# Substitutions in a minibinder against archaeal ribonuclease P protein component 2

The binder covers a largely hydrophobic surface of archaeal ribonuclease P protein component 2, where helices lie beside beta strands and charged side chains dot the rim. All structures and binding effects described here are computed predictions, not measurements.

Target sequence: MAAKKKSLNPIPLSLRGKKRYVKFRLLSPRAFSEKELWESVLATFGSIFGGKGVADQRLWLIKWIPEKSEGIVRCSMEETEGVKAGLLFVDKISGVPVIPLIVKVSGSVKKLK

Starting binder, 78 residues: QEEAELPAEIMAMSEAQLERRVQEFYNFFLSMGRPDLAQIMARNVAILKRQSRRRRRILLRKYVAAAPTLEAKLRAQQ

Here is the predicted structure of the unmutated complex.
Amino acid sequence: MAAKKKSLNPIPLSLRGKKRYVKFRLLSPRAFSEKELWESVLATFGSIFGGKGVADQRLWLIKWIPEKSEGIVRCSMEETEGVKAGLLFVDKISGVPVIPLIVKVSGSVKKLK
Amino acid sequence: QEEAELPAEIMAMSEAQLERRVQEFYNFFLSMGRPDLAQIMARNVAILKRQSRRRRRILLRKYVAAAPTLEAKLRAQQ
Repeated sequence: MAAKKKSLNPIPLSLRGKKRYVKFRLLSPRAFSEKELWESVLATFGSIFGGKGVADQRLWLIKWIPEKSEGIVRCSMEETEGVKAGLLFVDKISGVPVIPLIVKVSGSVKKLK
Repeated sequence: QEEAELPAEIMAMSEAQLERRVQEFYNFFLSMGRPDLAQIMARNVAILKRQSRRRRRILLRKYVAAAPTLEAKLRAQQ
């Protein structure tokens, strides 16, 4: 591929917009719906990072398994450490206390079992 | 398995060292006007004290690992 000066930015597409996937689990007394979970995550992240900060993370819920209290979020590669850190501060879902754990980080969903 | 992501220096820290570093992070939150975040961290560590010393130590390590990133983010918001 001739990735030289033909574009204003010769940075390979694979370096722009790289994603990371964070698998996490909750210690919790009950299961939560996807909606309940995600509202809590977004409220927590908005409180810590602000609206622009969360937008920059390109945060997206890829999977949520209520009966296991396990999920996978996608984010921009450069925001991975912030996302891992923010998840540690999700403390309640629908008023019910939870404790989040970070299980695994990967560049590929297939590597997260 | 949760430990596979952490730097060797954090994995080598004693429980006392981890607690001291988490206290510093706690105090950072207070200095930033975020006692809510400080309280969440303290609550979670306290709950695990009765449930599992191993999980408490893992959580302490996770908070120690998270501190540089959140400190930078919160300072940048001032």

At the start, binder helices 2 and 3 gather around target F89, and helix 3 continues over target I99. Binder helix 4 runs along the target helix bearing E81, A85 and L88. Each variant is compared with its parent, the best design so far, and a substitution is carried forward only where stated.

## R43->Y

With R43->Y in place, predicted binding is weaker than the parent's. In binder helix 3, R43 hydrogen-bonds to the backbone of target D91 and V98, whereas tyrosine finds no lasting contact. Binder K62 gains packing against target I102, but this apparently cannot replace arginine's ability to reach several backbone carbonyls.

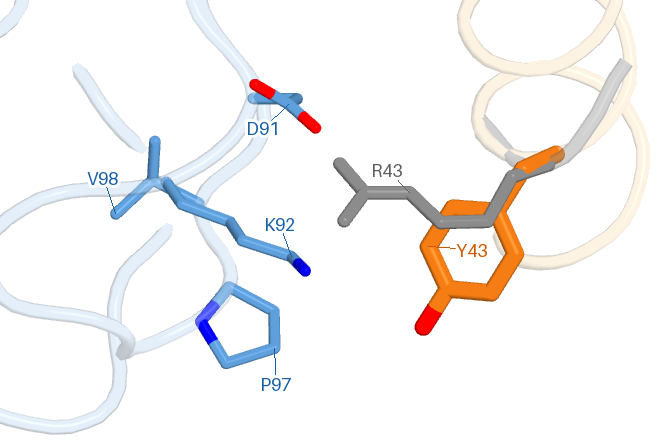
R43->Y near target D91 and V98, with the old side chain gray, the new one orange and target residues blue. Here and below, any dashes link polar atoms that lie close in one sampled model; only those that persist from model to model count as bonds in the text.

## A66->L

Introducing A66->L should weaken binding. In binder helix 4, A66 rests on target A85, and leucine also reaches target E81 and K84. Packing shifts elsewhere: binder M41 and L59 meet target F89 and L88, while binder F25 and K62 lose those partners. The larger side chain probably disturbs how the helix sits.

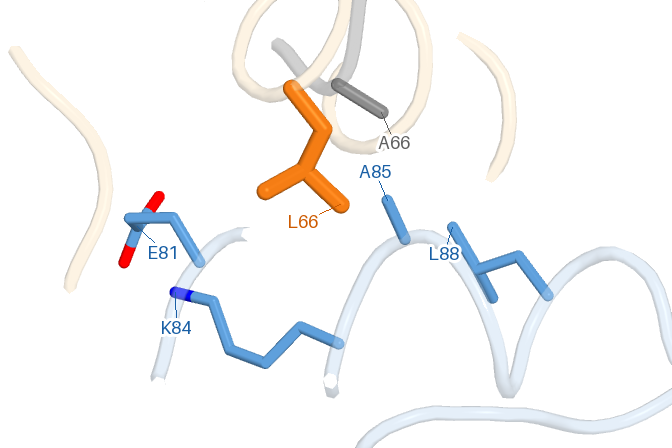
A66->L beside target E81, K84, A85 and L88.

## R34->Q

It would seem that R34->Q leaves predicted affinity far lower. From a binder loop, R34 hydrogen-bonds to both the backbone and side chain of target S47. The shorter, neutral glutamine holds no contact, which suggests that arginine anchors this edge of the interface.

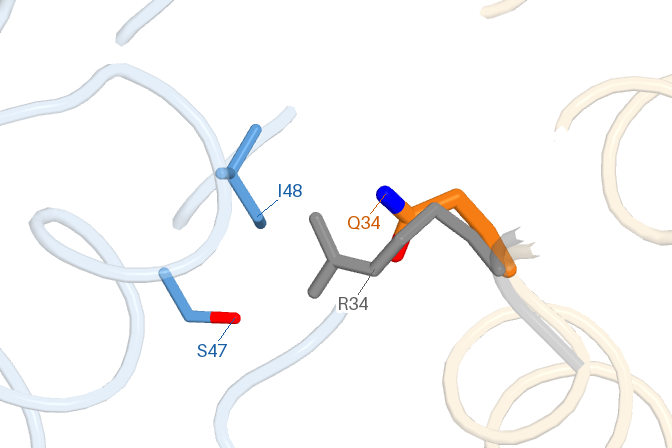
R34->Q beside target S47 and I48.

## S52->D

The interface with S52->D is likely better than the parent's, and this variant becomes the new parent. Neither serine nor aspartate at this binder loop position stays in touch with the target, so the contacts do not explain the gain.

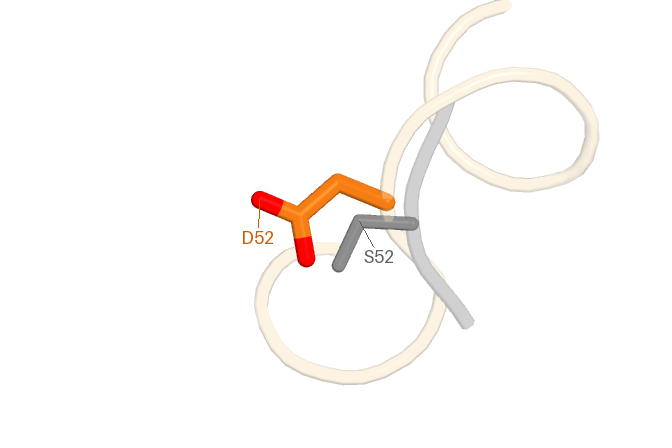
S52->D, with no target residue near enough to draw.

## E2->D

E2->D is likely detrimental to binding. In the current parent, E2 near the binder's N-terminus forms a salt bridge with target R25. Aspartate only grazes target I102, V103 and K104. It keeps the charge but is one methylene shorter, perhaps too short to hold the bridge.

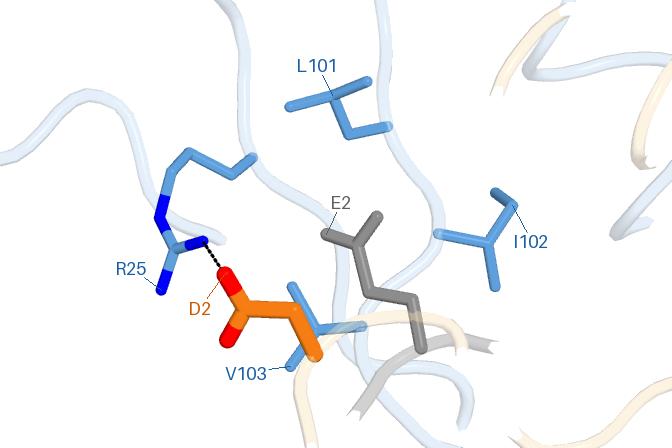
E2->D near target R25, L101, I102 and V103.

## R50->A

With R50->A, the binder is expected to hold the target more tightly, and the substitution is carried forward. Neither residue at this position in binder helix 3 engages the target. Alanine's preference for helices might help, but the contacts offer no explanation.

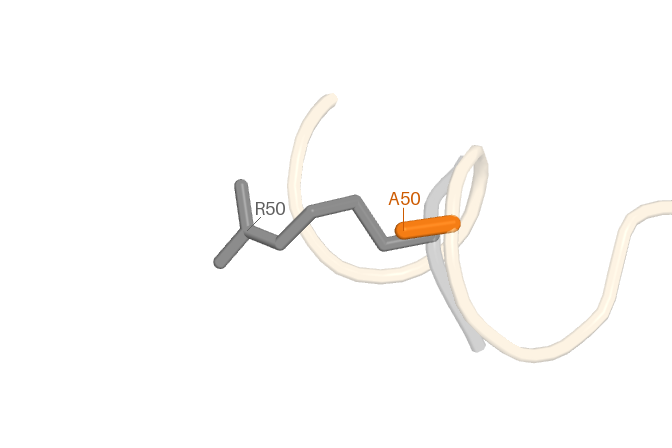
R50->A, with no target residue within drawing distance.

## E2->D again

With E2->D in the new parent, predicted binding is about the same. Binder E2 now only brushes target L101, and aspartate brushes target I102 and V103. This parent has no salt bridge there to lose, which plausibly explains why the same substitution fares differently.

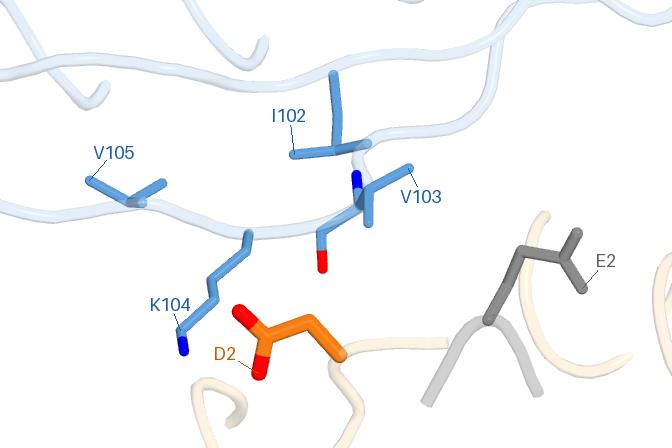
E2->D near target I102, V103, K104 and V105, with the old binder superimposed on the new pose.

## N44->R

Adding N44->R should make binding weaker. In binder helix 3, N44 lies against target I99. Arginine keeps that contact, reaches target P100 and hydrogen-bonds to the backbone of target L88, V90 and V98. Binder R43 also gains a salt bridge with target D91, but binder I47 comes off target I99. Accommodating a long, charged side chain may cost more than the new bonds return.

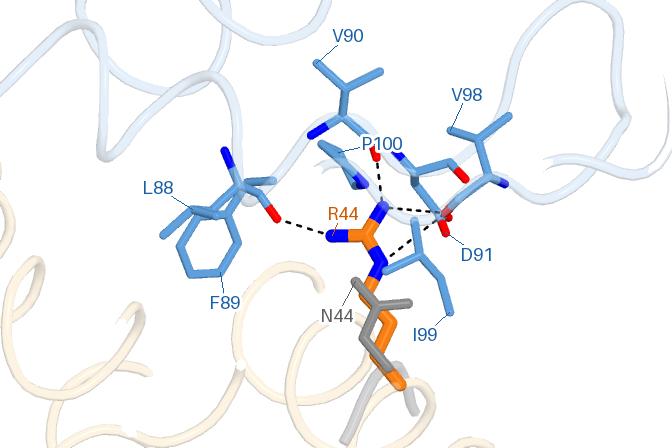
N44->R among target L88, V90, V98, I99 and P100.

## Y63->E

Y63->E appears to leave computed affinity far lower. In binder helix 4, Y63 covers target L88 and F89 and hydrogen-bonds to the L88 backbone. The glutamate variant cannot be placed reliably on the target, so its contacts are unknown. Trading an aromatic ring for a charge on a hydrophobic patch is the probable cause.

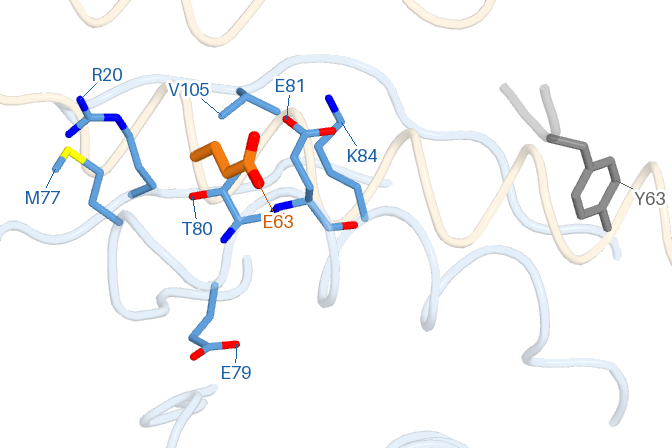
Y63->E, with the variant superimposed on the earlier design's pose and target residues including E79, E81 and K84 drawn.

## A4->P

The interface with A4->P is likely as good as the parent's. Neither alanine nor proline at this point in the binder's N-terminal loop settles against the target, so stiffening the backbone seems to matter little in this parent.

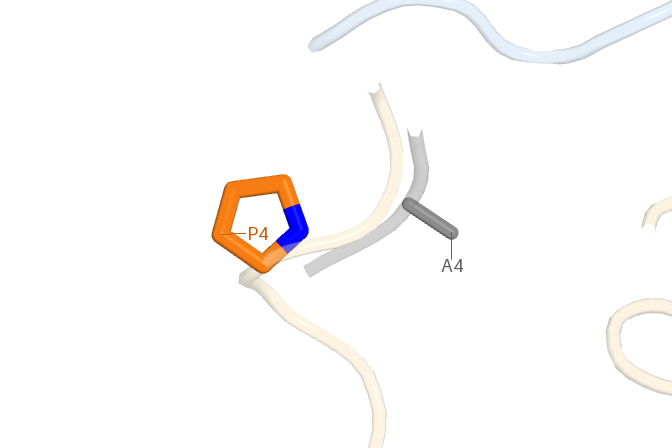
A4->P, with the old binder superimposed on the new pose and no target residue close enough to show.

## T69->Y

T69->Y is likely neutral for binding. In binder helix 4, T69 touches target E81. Tyrosine extends that contact to target G82, but binder K73 loses its salt bridge with target E79. The gain and loss may cancel.

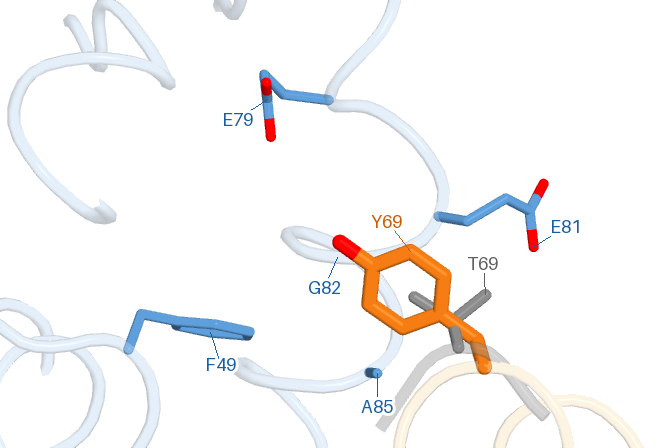
T69->Y near target E79, E81 and G82.

## E5->M

With E5->M, the binder is expected to bind much as before. In this parent, binder loop residue E5 only skims target K104, and methionine finds no regular partner. There seems to be little interaction to lose.

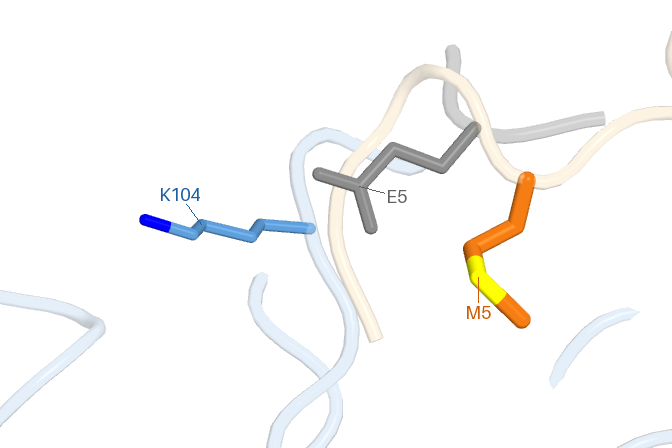
E5->M near target K104.

## T69->P

With T69->P in place, modelled binding is far weaker than the parent's. Proline touches target E81 just as threonine does, and binder K62 even gains a hydrogen bond to the backbone of target I102, so the contacts do not account for the drop. Since tyrosine is tolerated here, the likely cause is that proline, lacking an amide hydrogen, distorts binder helix 4.

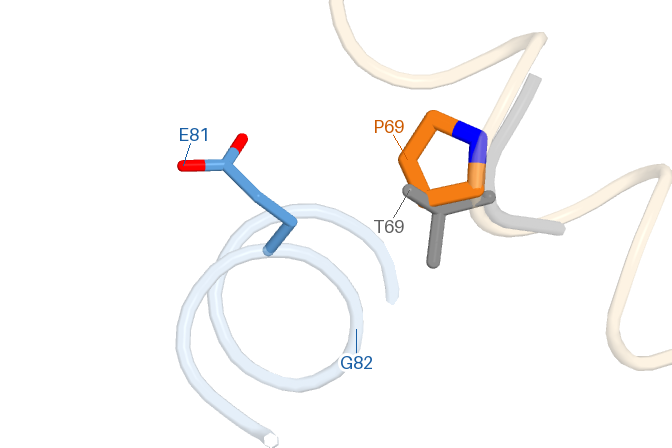
T69->P beside target E81 and G82.

## N44->E

N44->E should make binding much weaker. Binder N44 sits against target I99, whereas the glutamate variant has no trustworthy placement. A carboxylate may be unwelcome near target D91 and the surrounding backbone carbonyls. Together with the arginine variant, this suggests that longer, charged side chains of either sign fit poorly.

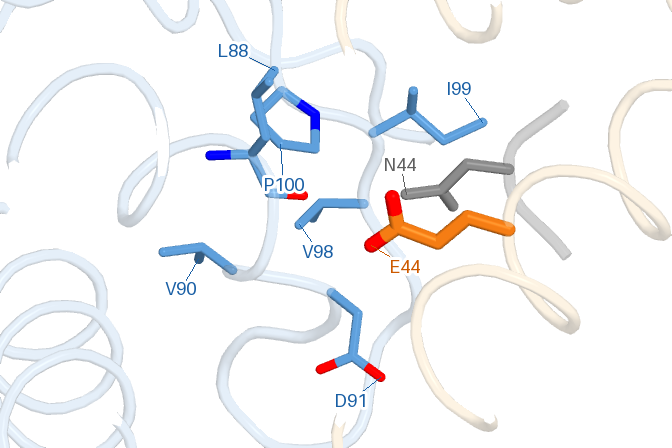
N44->E near target L88, D91, V98 and I99.

## E2->A

It would seem that E2->A leaves predicted affinity where it was. Binder E2 has only a glancing contact with target L101, as alanine does with target V103. This fits the idea that glutamate matters here only when it pairs with target R25.

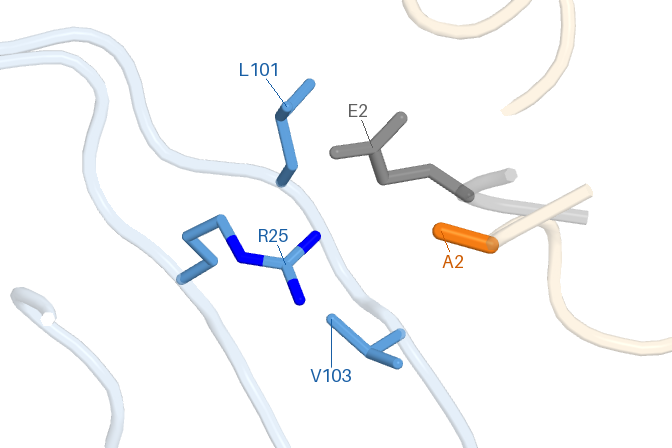
E2->A near target R25, L101 and V103.

## K73->L

The interface with K73->L is likely far worse than the parent's. In binder helix 4, K73 lies against target F49 and forms a salt bridge with target E79. Leucine contacts target I48 and F49 but cannot form the bridge, and binder L70 loses target F49. The bridge also disappears with T69->Y at no net cost, so altered packing may share the blame.

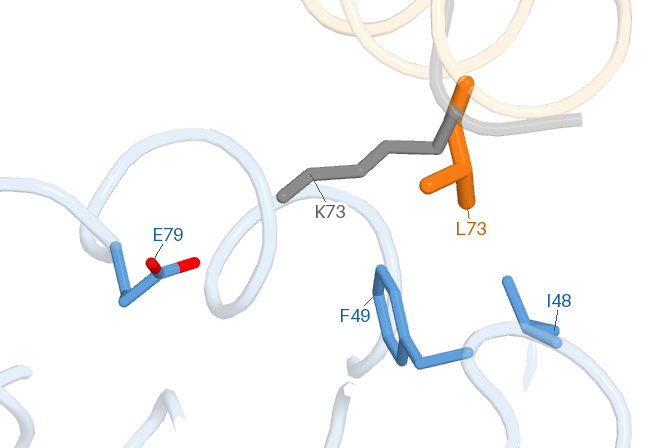
K73->L beside target I48, F49 and E79.

## K62->Q

K62->Q is likely beneficial for binding, and it is carried forward. Like lysine, glutamine in binder helix 4 rests on target L88, but it also packs against target I102 and hydrogen-bonds to its backbone. A neutral amide plausibly suits this strand and its hydrophobic neighbors.

Other changes may contribute. Binder A4 now meets target I102 and forms a backbone-to-backbone hydrogen bond with target V103, and binder M41 reaches target F89. Binder Y63 gives up its hydrogen bond to target L88.

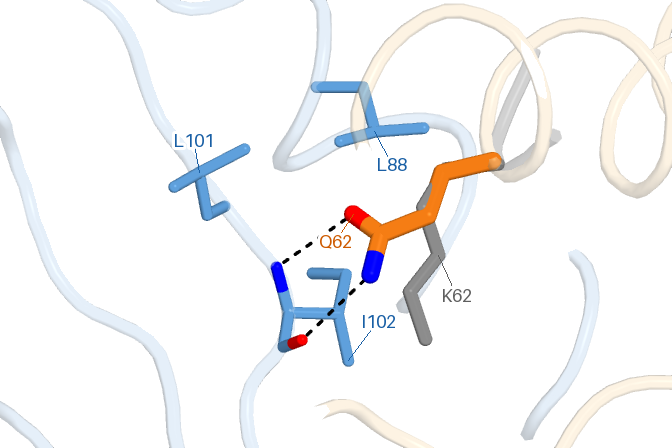
K62->Q beside target L88, L101 and I102.

## F29->E

With F29->E, the modelled binder may well bind just as before. In binder helix 2, F29 leans on target F89, which glutamate hardly reaches. Binder L70 also loses target F49 and A85, and binder K73 loses its bridge to target E79. The contacts do not explain why these losses are tolerated.

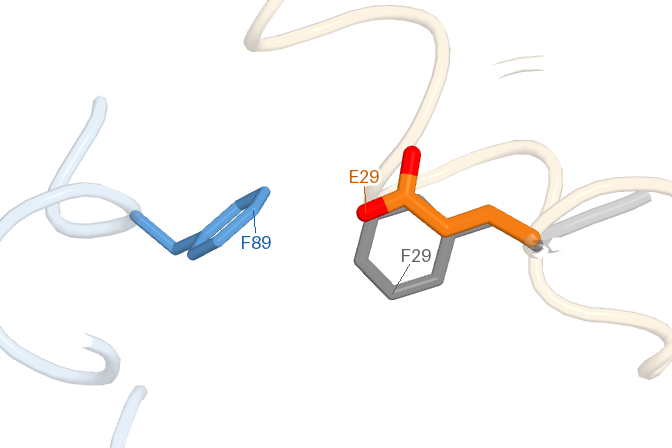
F29->E beside target F89.

## The resulting design

The best design carries R50->A/S52->D/K62->Q. It is predicted to bind far better than the starting binder, and its interface is modelled with confidence.

Final sequence: QEEAELPAEIMAMSEAQLERRVQEFYNFFLSMGRPDLAQIMARNVAILKAQDRRRRRILLRQYVAAAPTLEAKLRAQQ

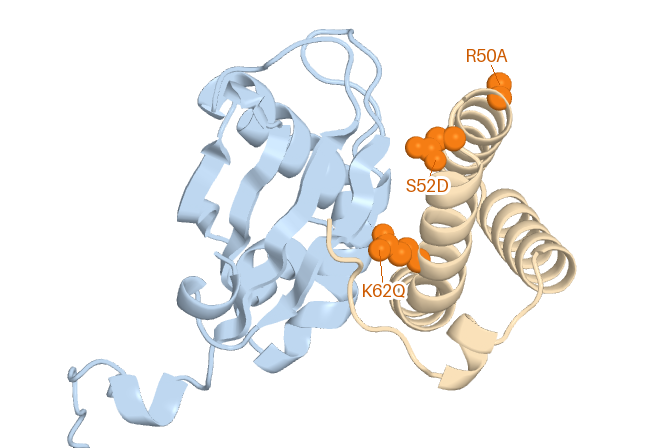
The final complex, with the target pale blue, the binder pale orange and the side chains of R50->A/S52->D/K62->Q as orange spheres.

## What this target wants from a binder

The predictions favor hydrophobic cover over target L88 and F89, with aromatic Y63 on the binder accompanied by F25, L37, I40 and M41, although those four are not varied here. Around this core, they favor polar side chains that reach the target backbone: binder R34 at target S47, and binder Q62 at target I102. Binder K73 supplies both an aliphatic stem for target F49 and a charge for target E79.

Elsewhere on the binder, the predictions prefer compact residues at close contacts, namely A66 against target A85 and N44 against target I99. They also prefer arginine to tyrosine at position 43, and favor A50 and D52 without any direct contact. The N-terminal loop is often tolerant, but its contacts shift between parents, so that tolerance may not transfer.

The binder substitutions to avoid most, by these predictions, are glutamate at 44 or 63, proline at 69, glutamine at 34 and leucine at 73. Leucine at 66 and arginine at 44 are also disfavored, even though each touches more of the target than the residue it replaces.